Scientist: The target is a bacterial DUF5615 domain-containing protein: MNLLIDNALSPRVAAGLRAAGHDAVHVLDYGMHAATDEAVFERAALESRVVVSADTDFGTLLALREATAPSVILFRAASLRRADDQVALILRALPSIEADLRRGAIVILERHRLRLRDLPIARQREEDA

The starting nanobody, numbered sequentially like the target, is: EVQLVESGGGVVQPGRSLRLSCAASGFSISGYDMHWVRQAPGKGLEWIGNISFDGTTNYNPSLKSLVTISRDDSTNTLYLQMNSLRAEDTAIYYCARAKYYRGDQPVYDYWGKGTLVTVSS

Predicted starting complex, target first:
Amino acid sequence: MNLLIDNALSPRVAAGLRAAGHDAVHVLDYGMHAATDEAVFERAALESRVVVSADTDFGTLLALREATAPSVILFRAASLRRADDQVALILRALPSIEADLRRGAIVILERHRLRLRDLPIARQREEDA
Amino acid sequence: EVQLVESGGGVVQPGRSLRLSCAASGFSISGYDMHWVRQAPGKGLEWIGNISFDGTTNYNPSLKSLVTISRDDSTNTLYLQMNSLRAEDTAIYYCARAKYYRGDQPVYDYWGKGTLVTVSS
């Protein structure tokens, strides 16, 4: 997989994913550690990379944009604080979701469960009245 | 190629225990959320429980005291232990691999062929 690791996760996560054979880069590798979520999204889309982050704002941004890319893995296993454990969980999940990530999906990676939503997140933010 | 094969079914007397096996091939069960589901004659599917890829087990509340799910990663085998079997436990028992969840609903990508358990005096 081609991956872009957001600043919410350590560069050691990118290094661990590279050691397992993935093309993973961290936003620090691009000098983008303070970049907006939109800039991170634009870079990921340009390079056909899946964004890996713990930041909930990416899900909101994808919904508001009705975007089909980039796909996102949201890391939600907060009890796993070591980069090696985070890498292990991501690597364990990837085989079951790779095709979905290639088509456009947001995947929420919890410690014991994967949740998936297809992109675009096609719903209207309209109030009935 | 991914396969799931259940075994251990048969005719058992009420009150007895039975252990079902699900032999997996083509993937490692430790990397997936694995489920047991059953179908009684003329009924819909009833979820029994699962074991998540982190080892956490969850059970149908109505069956929780009667069943235990486990796995053996070295033999790539999923187990269902059933105790105090009753006539209403007569069913085809399936193992299934969950790919992920949409909301609270697991999405299964592979099923076993099933093994029949008949609880009869």
């Amino acid at each position: 997989m081609n991956l872009l690791i957001d600043n919410a996760l350590s560069p050691r996560v990118a290094a661990g994913l590279r050691a397992a054979g993935h093309d993973a880069v961290h936003v620090l590798d691009y000098g983008m550690h303070a970049a907006t979520d939109e800039a991170v999204f634009e870079r990921a889309a340009l390079e056909s990379r899946v964004v890996v982050s713990a930041d909930t704002d990416f899900g909101t941004l994808l919904a508001l944009r009705e975007a089909t890319a980039p796909s996102v893995i949201l890391f939600r296993a907060a009890s796993l604080r070591r980069a090696d454990d985070q890498v292990a969980l991501i690597l364990r999940a990837l085989p079951s979701i790779e095709a979905d990530l290639r088509r456009g999906a947001i995947v929420i990676l919890e410690r014991h469960r994967l949740r998936l939503r297809d992109l675009p997140i096609a719903r209207q933010r309209e109030e009935d009245a | 190629e991914v396969q799931l094969v259940e075994s251990g079914g048969g005719v058992v007397q009420p009150g007895r225990s039975l252990r079902l096996s699900c032999a997996a091939s083509g993937f490692s069960i430790s990397g997936y959320d694995m489920h047991w589901v059953r179908q009684a004659p003329g009924k819909g599917l009833e979820w029994i429980g699962n074991i998540s890829f982190d080892g956490t087990t969850n059970y149908n509340p109505s069956l929780k005291s009667l069943v235990t799910i486990s796995r053996d990663d070295s033999t790539n085998t999923l187990y269902l232990q059933m105790n105090s079997l009753r006539a209403e436990d007569t069913a085809i028992y399936y193992c299934a691999r969950a790919k992920y969840y949409r909301g609270d609903q697991p999405v299964y990508d592979y099923w076993g062929k099933g093994t029949l358990v008949t609880v009869s005096s």

Colleague: All structures and binding effects here are computed, not measured.

Scientist: Does S30D/D54Y/Y101T enhance binding to the target?

Colleague: No, it sharply reduces predicted binding. In the starting binder, S30 has no steady contact, D54 forms a salt bridge with target R111, and Y101 lies against target R113 and R115 while pairing backbones with L114 and L116. The variant cannot be placed reliably, and no single mutation can be blamed.

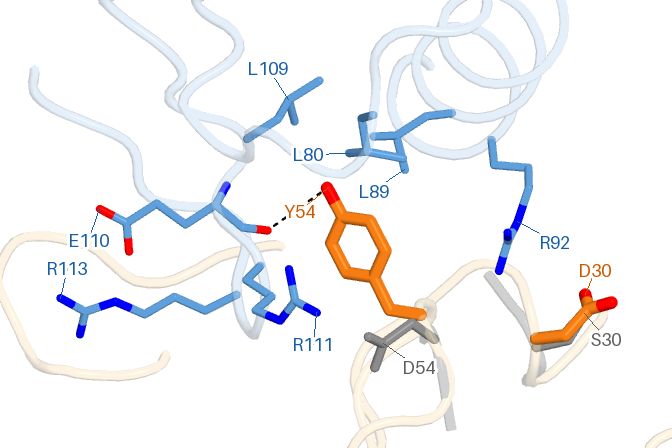
D54Y and S30D near target L89, R92 and R111, with old side chains gray, new ones orange and target residues blue. These views use one predicted model apiece and draw its polar contacts as dashes; only those that persist from model to model count as bonds in the text.

Scientist: Is G103D a favourable change?

Colleague: Yes, it is predicted to be favourable and becomes the baseline. In CDR3, G103 grazes target R115, whereas the aspartate has no steady partner. Binder T56 gains contact with target H112, but the contacts do not clearly explain the improvement.

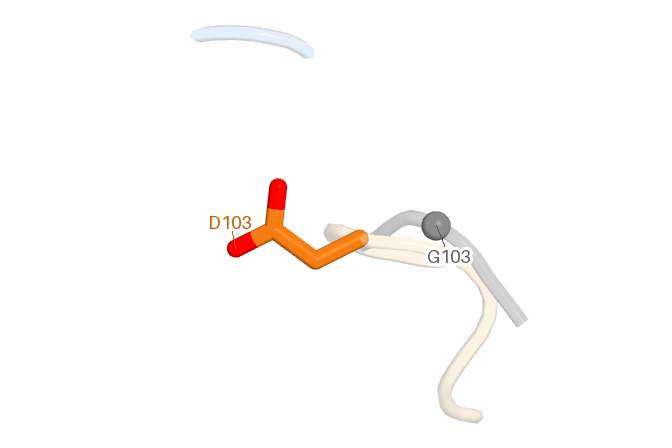
G103D, with no target residue close enough to draw.

Scientist: Does Y101S improve or worsen binding?

Colleague: It greatly worsens modelled binding. Y101 rests on target R113 and hydrogen-bonds to the L114 and L116 backbone; serine leaves no dependable pose. It has the same backbone groups, so the ring may be what holds them in place.

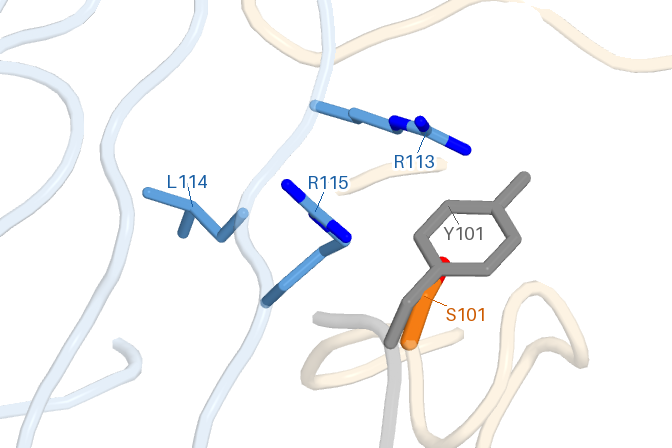
Y101S beside target R113, L114 and R115.

Scientist: Is F53I/D54I/Y100G stronger or weaker than the baseline?

Colleague: Stronger, by prediction, so all three mutations carry forward. The pose shifts. In CDR2, I53 trades phenylalanine's contacts with target R111, H112 and R113 for A93 and L114. Position 54 exchanges a hydrogen bond to target H112 for packing against L89, L109 and R113. Binder G100 loses tyrosine's hydrogen bond to target D100 and only brushes L114. The isoleucines plausibly suit this leucine-rich patch, though this trial cannot apportion credit.

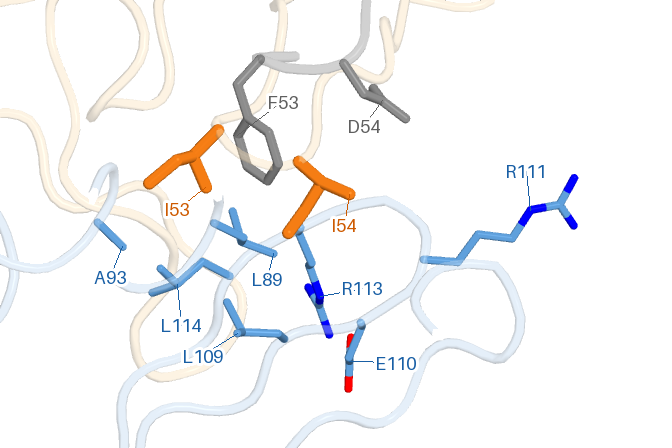
F53I and D54I among target L89, A93, L109 and L114.

Scientist: Explain briefly how I54D changes binding.

Colleague: It severely erodes predicted binding, leaving no reliable pose. Restoring aspartate puts a charge where isoleucine meets target L89 and L109. Burying charge is costly, which suggests the shifted pose needs a hydrophobic residue here, although the earlier pose accommodates aspartate.

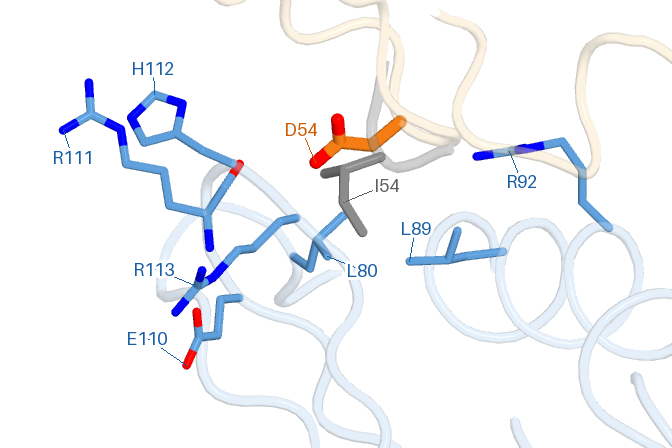
I54D laid onto the earlier pose, near target L89, R92 and R113.

Scientist: Does I53F enhance binding?

Colleague: No, it reduces computed binding. Phenylalanine keeps isoleucine's contacts and also reaches target L109 and R113, but binder I54 loses those same partners. The larger ring may be crowding out its neighbour.

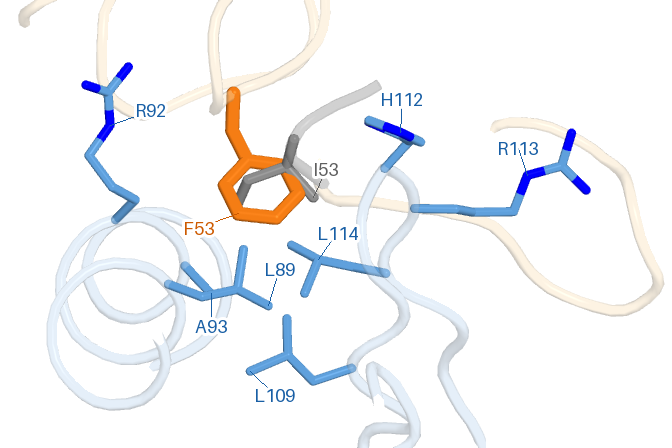
I53F among target L89, A93, L109 and R113.

Scientist: Would you call G31N favourable?

Colleague: Yes, highly favourable in the predictions, and it joins the baseline. In CDR1, glycine only skims target R92, A93 and S96. Asparagine hydrogen-bonds to the R92 backbone, rests against P95 and bonds to S96 through its own backbone. A small polar side chain seems to fasten the loop to this helix.

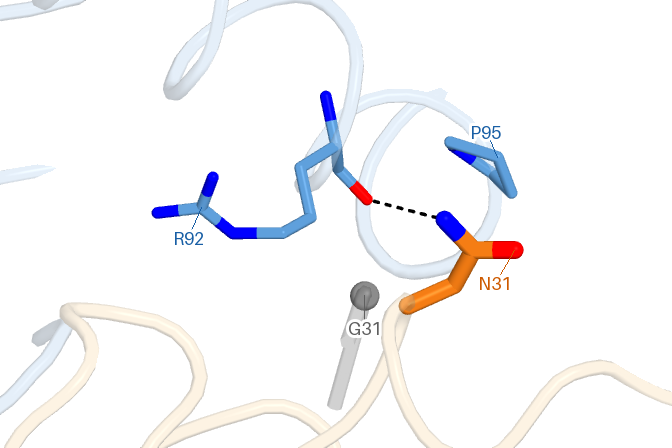
G31N beside target R92 and P95.

Scientist: Can you tell me whether Y32A/T56I/K99S improves or worsens binding?

Colleague: It worsens predicted binding considerably, with no trustworthy pose. In the baseline, Y32 touches target S96, T56 hydrogen-bonds to the target H112 backbone, and K99 forms a salt bridge with target D100. A ring, a hydroxyl and a charge vanish together, so any could matter.

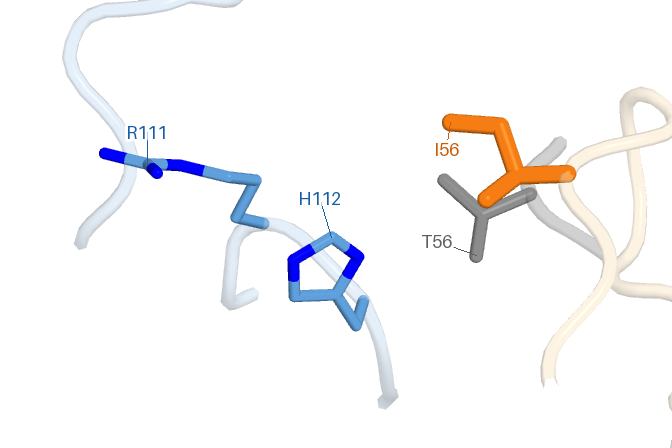
T56I laid onto the earlier pose, beside target R111 and H112.

Scientist: Is R102I a stronger or weaker binder than the baseline?

Colleague: It is expected to be much weaker. Binder R102 forms salt bridges with both target D100 and D118. Isoleucine can pair with neither, which probably explains why no convincing pose emerges.

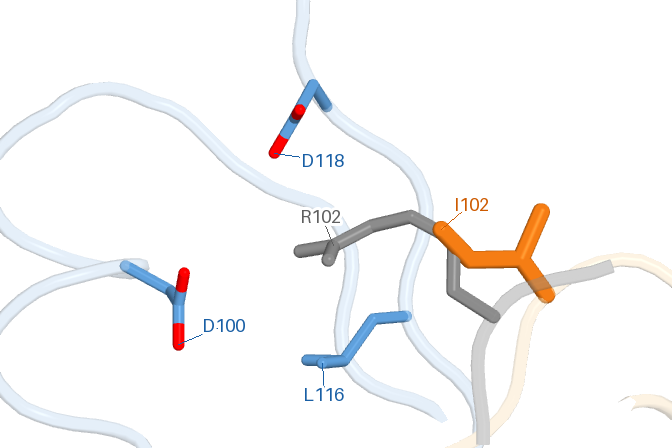
R102I near target D100, L116 and D118.

Scientist: How does S52D/I53L/G100D change binding?

Colleague: It badly erodes modelled binding, and the pose is uncertain. Binder S52 hydrogen-bonds to the target H112 backbone, I53 fits against target R92, A93 and L114, and G100 sits by that same leucine. New charges or altered branching could disturb the fit, but their effects cannot be separated.

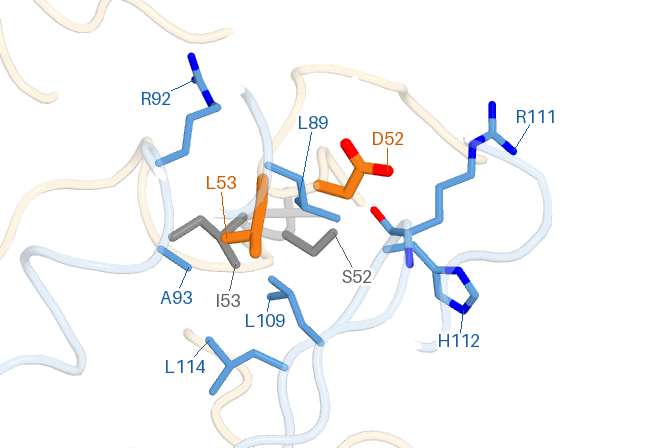
I53L and S52D near target R92, A93, H112 and L114.

Scientist: Does Y32V enhance binding?

Colleague: No, predicted binding falls steeply. Valine loses tyrosine's contact with target S96, and binder N31 loses its hydrogen bonds to the helix and its contact with target P95. The tyrosine may help position its neighbour.

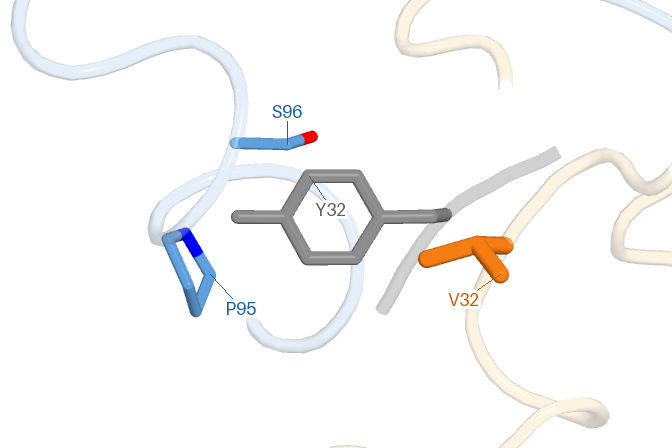
Y32V beside target P95 and S96.

Scientist: Is Y32P favourable?

Colleague: No, it is computed to be very unfavourable. Proline also misses target S96, and binder N31 loses the same interactions. Proline restricts the backbone, but the resemblance to valine points to the missing tyrosine as the shared cause.

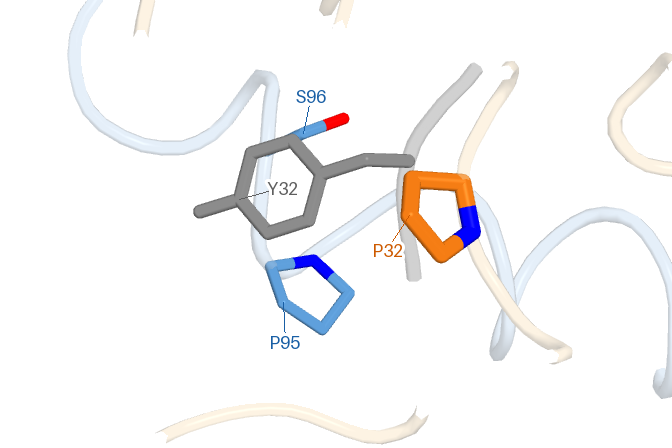
Y32P beside target P95 and S96.

Scientist: Does N31D/K99Y/G100H improve or worsen binding?

Colleague: It worsens predicted binding greatly, and the binder adopts a different pose. D31 leaves the helix for target H112. Y99 lacks lysine's salt bridge and lies along target H112, R113 and L114, while H100 hydrogen-bonds to target S96. These contacts apparently cannot replace the old arrangement.

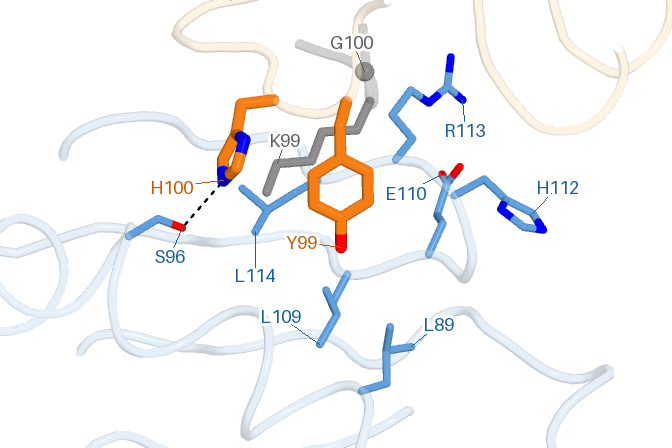
K99Y and G100H near target S96, H112 and L114, with the old binder laid onto the new pose.

Scientist: Is Y101R stronger or weaker than the baseline?

Colleague: Far weaker, by prediction, with no settled pose. Tyrosine lies against target R113, with R115 nearby, so arginine may be repelled. Since serine also fares poorly, losing the ring could be enough.

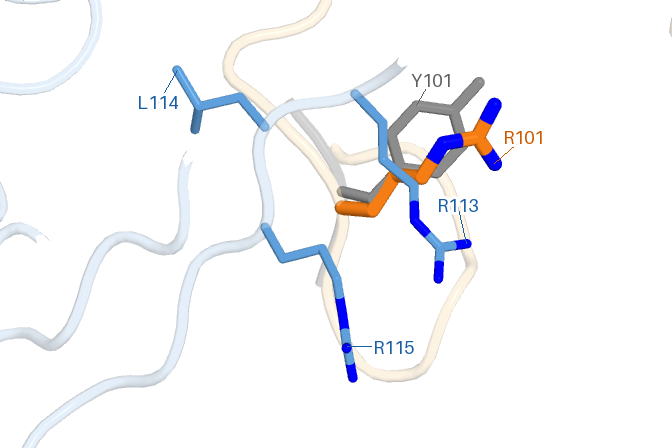
Y101R beside target R113, L114 and R115.

Scientist: What does S30G/N31F/Y32T do to binding?

Colleague: It erodes computed binding heavily, and the pose shifts. Binder G30 and T32 have no steady contacts, while F31 leans on target R92 without asparagine's hydrogen bonds. CDR1 seems to lose its hold on the helix, though no mutation is isolated.

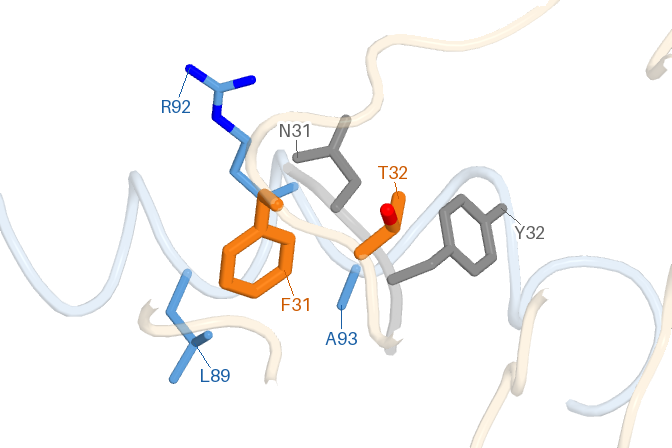
N31F and Y32T near target L89, R92 and A93, with the old binder laid onto the new pose.

Scientist: Does K99E enhance binding?

Colleague: No, it drastically reduces predicted binding and gives no reliable pose. Lysine pairs with target D100 and touches L116, despite the nearby positive charge of target R103. Glutamate might suit that arginine, but facing the aspartate with another acid probably costs more.

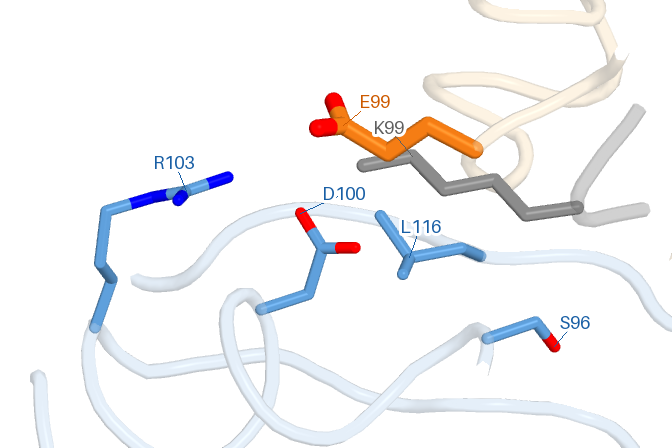
K99E among target S96, D100, R103 and L116.

Scientist: Is N31I/Y32F/Y101R a favourable change?

Colleague: No, it is modelled as strongly unfavourable, with no dependable placement. It removes the binder's N31 amide and Y32 hydroxyl near the target helix, and the Y101 ring against target R113. Y101R is damaging alone, so this says little about the other two.

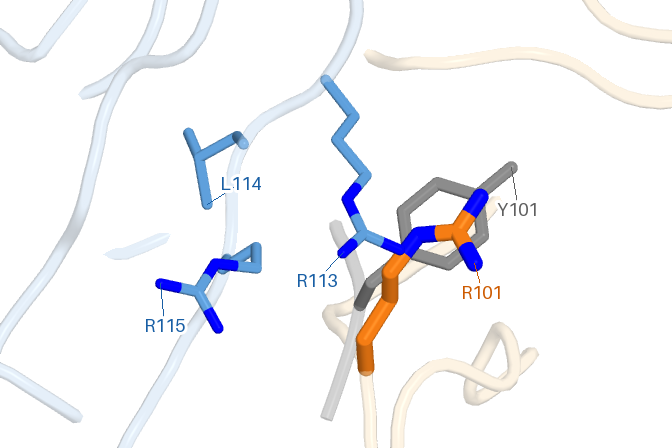
Y101R laid onto the earlier pose, beside target R113, L114 and R115.

Scientist: Which design ranks best overall?

Colleague: G31N/F53I/D54I/Y100G/G103D, predicted to bind far better than the start, with a confidently modelled interface: EVQLVESGGGVVQPGRSLRLSCAASGFSISNYDMHWVRQAPGKGLEWIGNISIIGTTNYNPSLKSLVTISRDDSTNTLYLQMNSLRAEDTAIYYCARAKGYRDDQPVYDYWGKGTLVTVSS

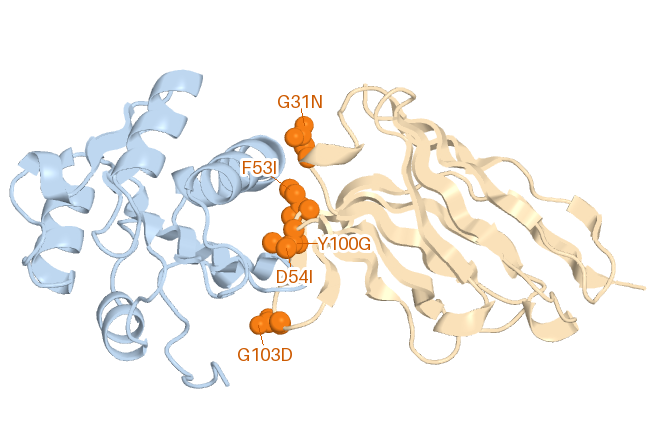
The final complex, with the target pale blue, the binder pale orange and side chains that differ from the start as orange spheres.

Scientist: What does this target want from a binder?

Colleague: In CDR1, the predictions favour asparagine at 31 to hydrogen-bond with the target helix, supported by tyrosine at 32. In CDR2, they favour isoleucines at 53 and 54 against target L89, A93, L109 and L114, with the binder's polar S52, T56 and N58 bonding to the target H112 backbone.

In CDR3, they favour tyrosine at 101 along the target strand, and positive residues at 99 and 102 facing target D100 and D118. Binder D104 adds a salt bridge to target R113. Binder G100 and D103 are retained without a clear contact role.

They argue against an acid at binder 54 or 99 in this pose, a bulky ring at 53 beside I54, removing the charge at 102, and swapping either Y32 or Y101 for a nonaromatic residue.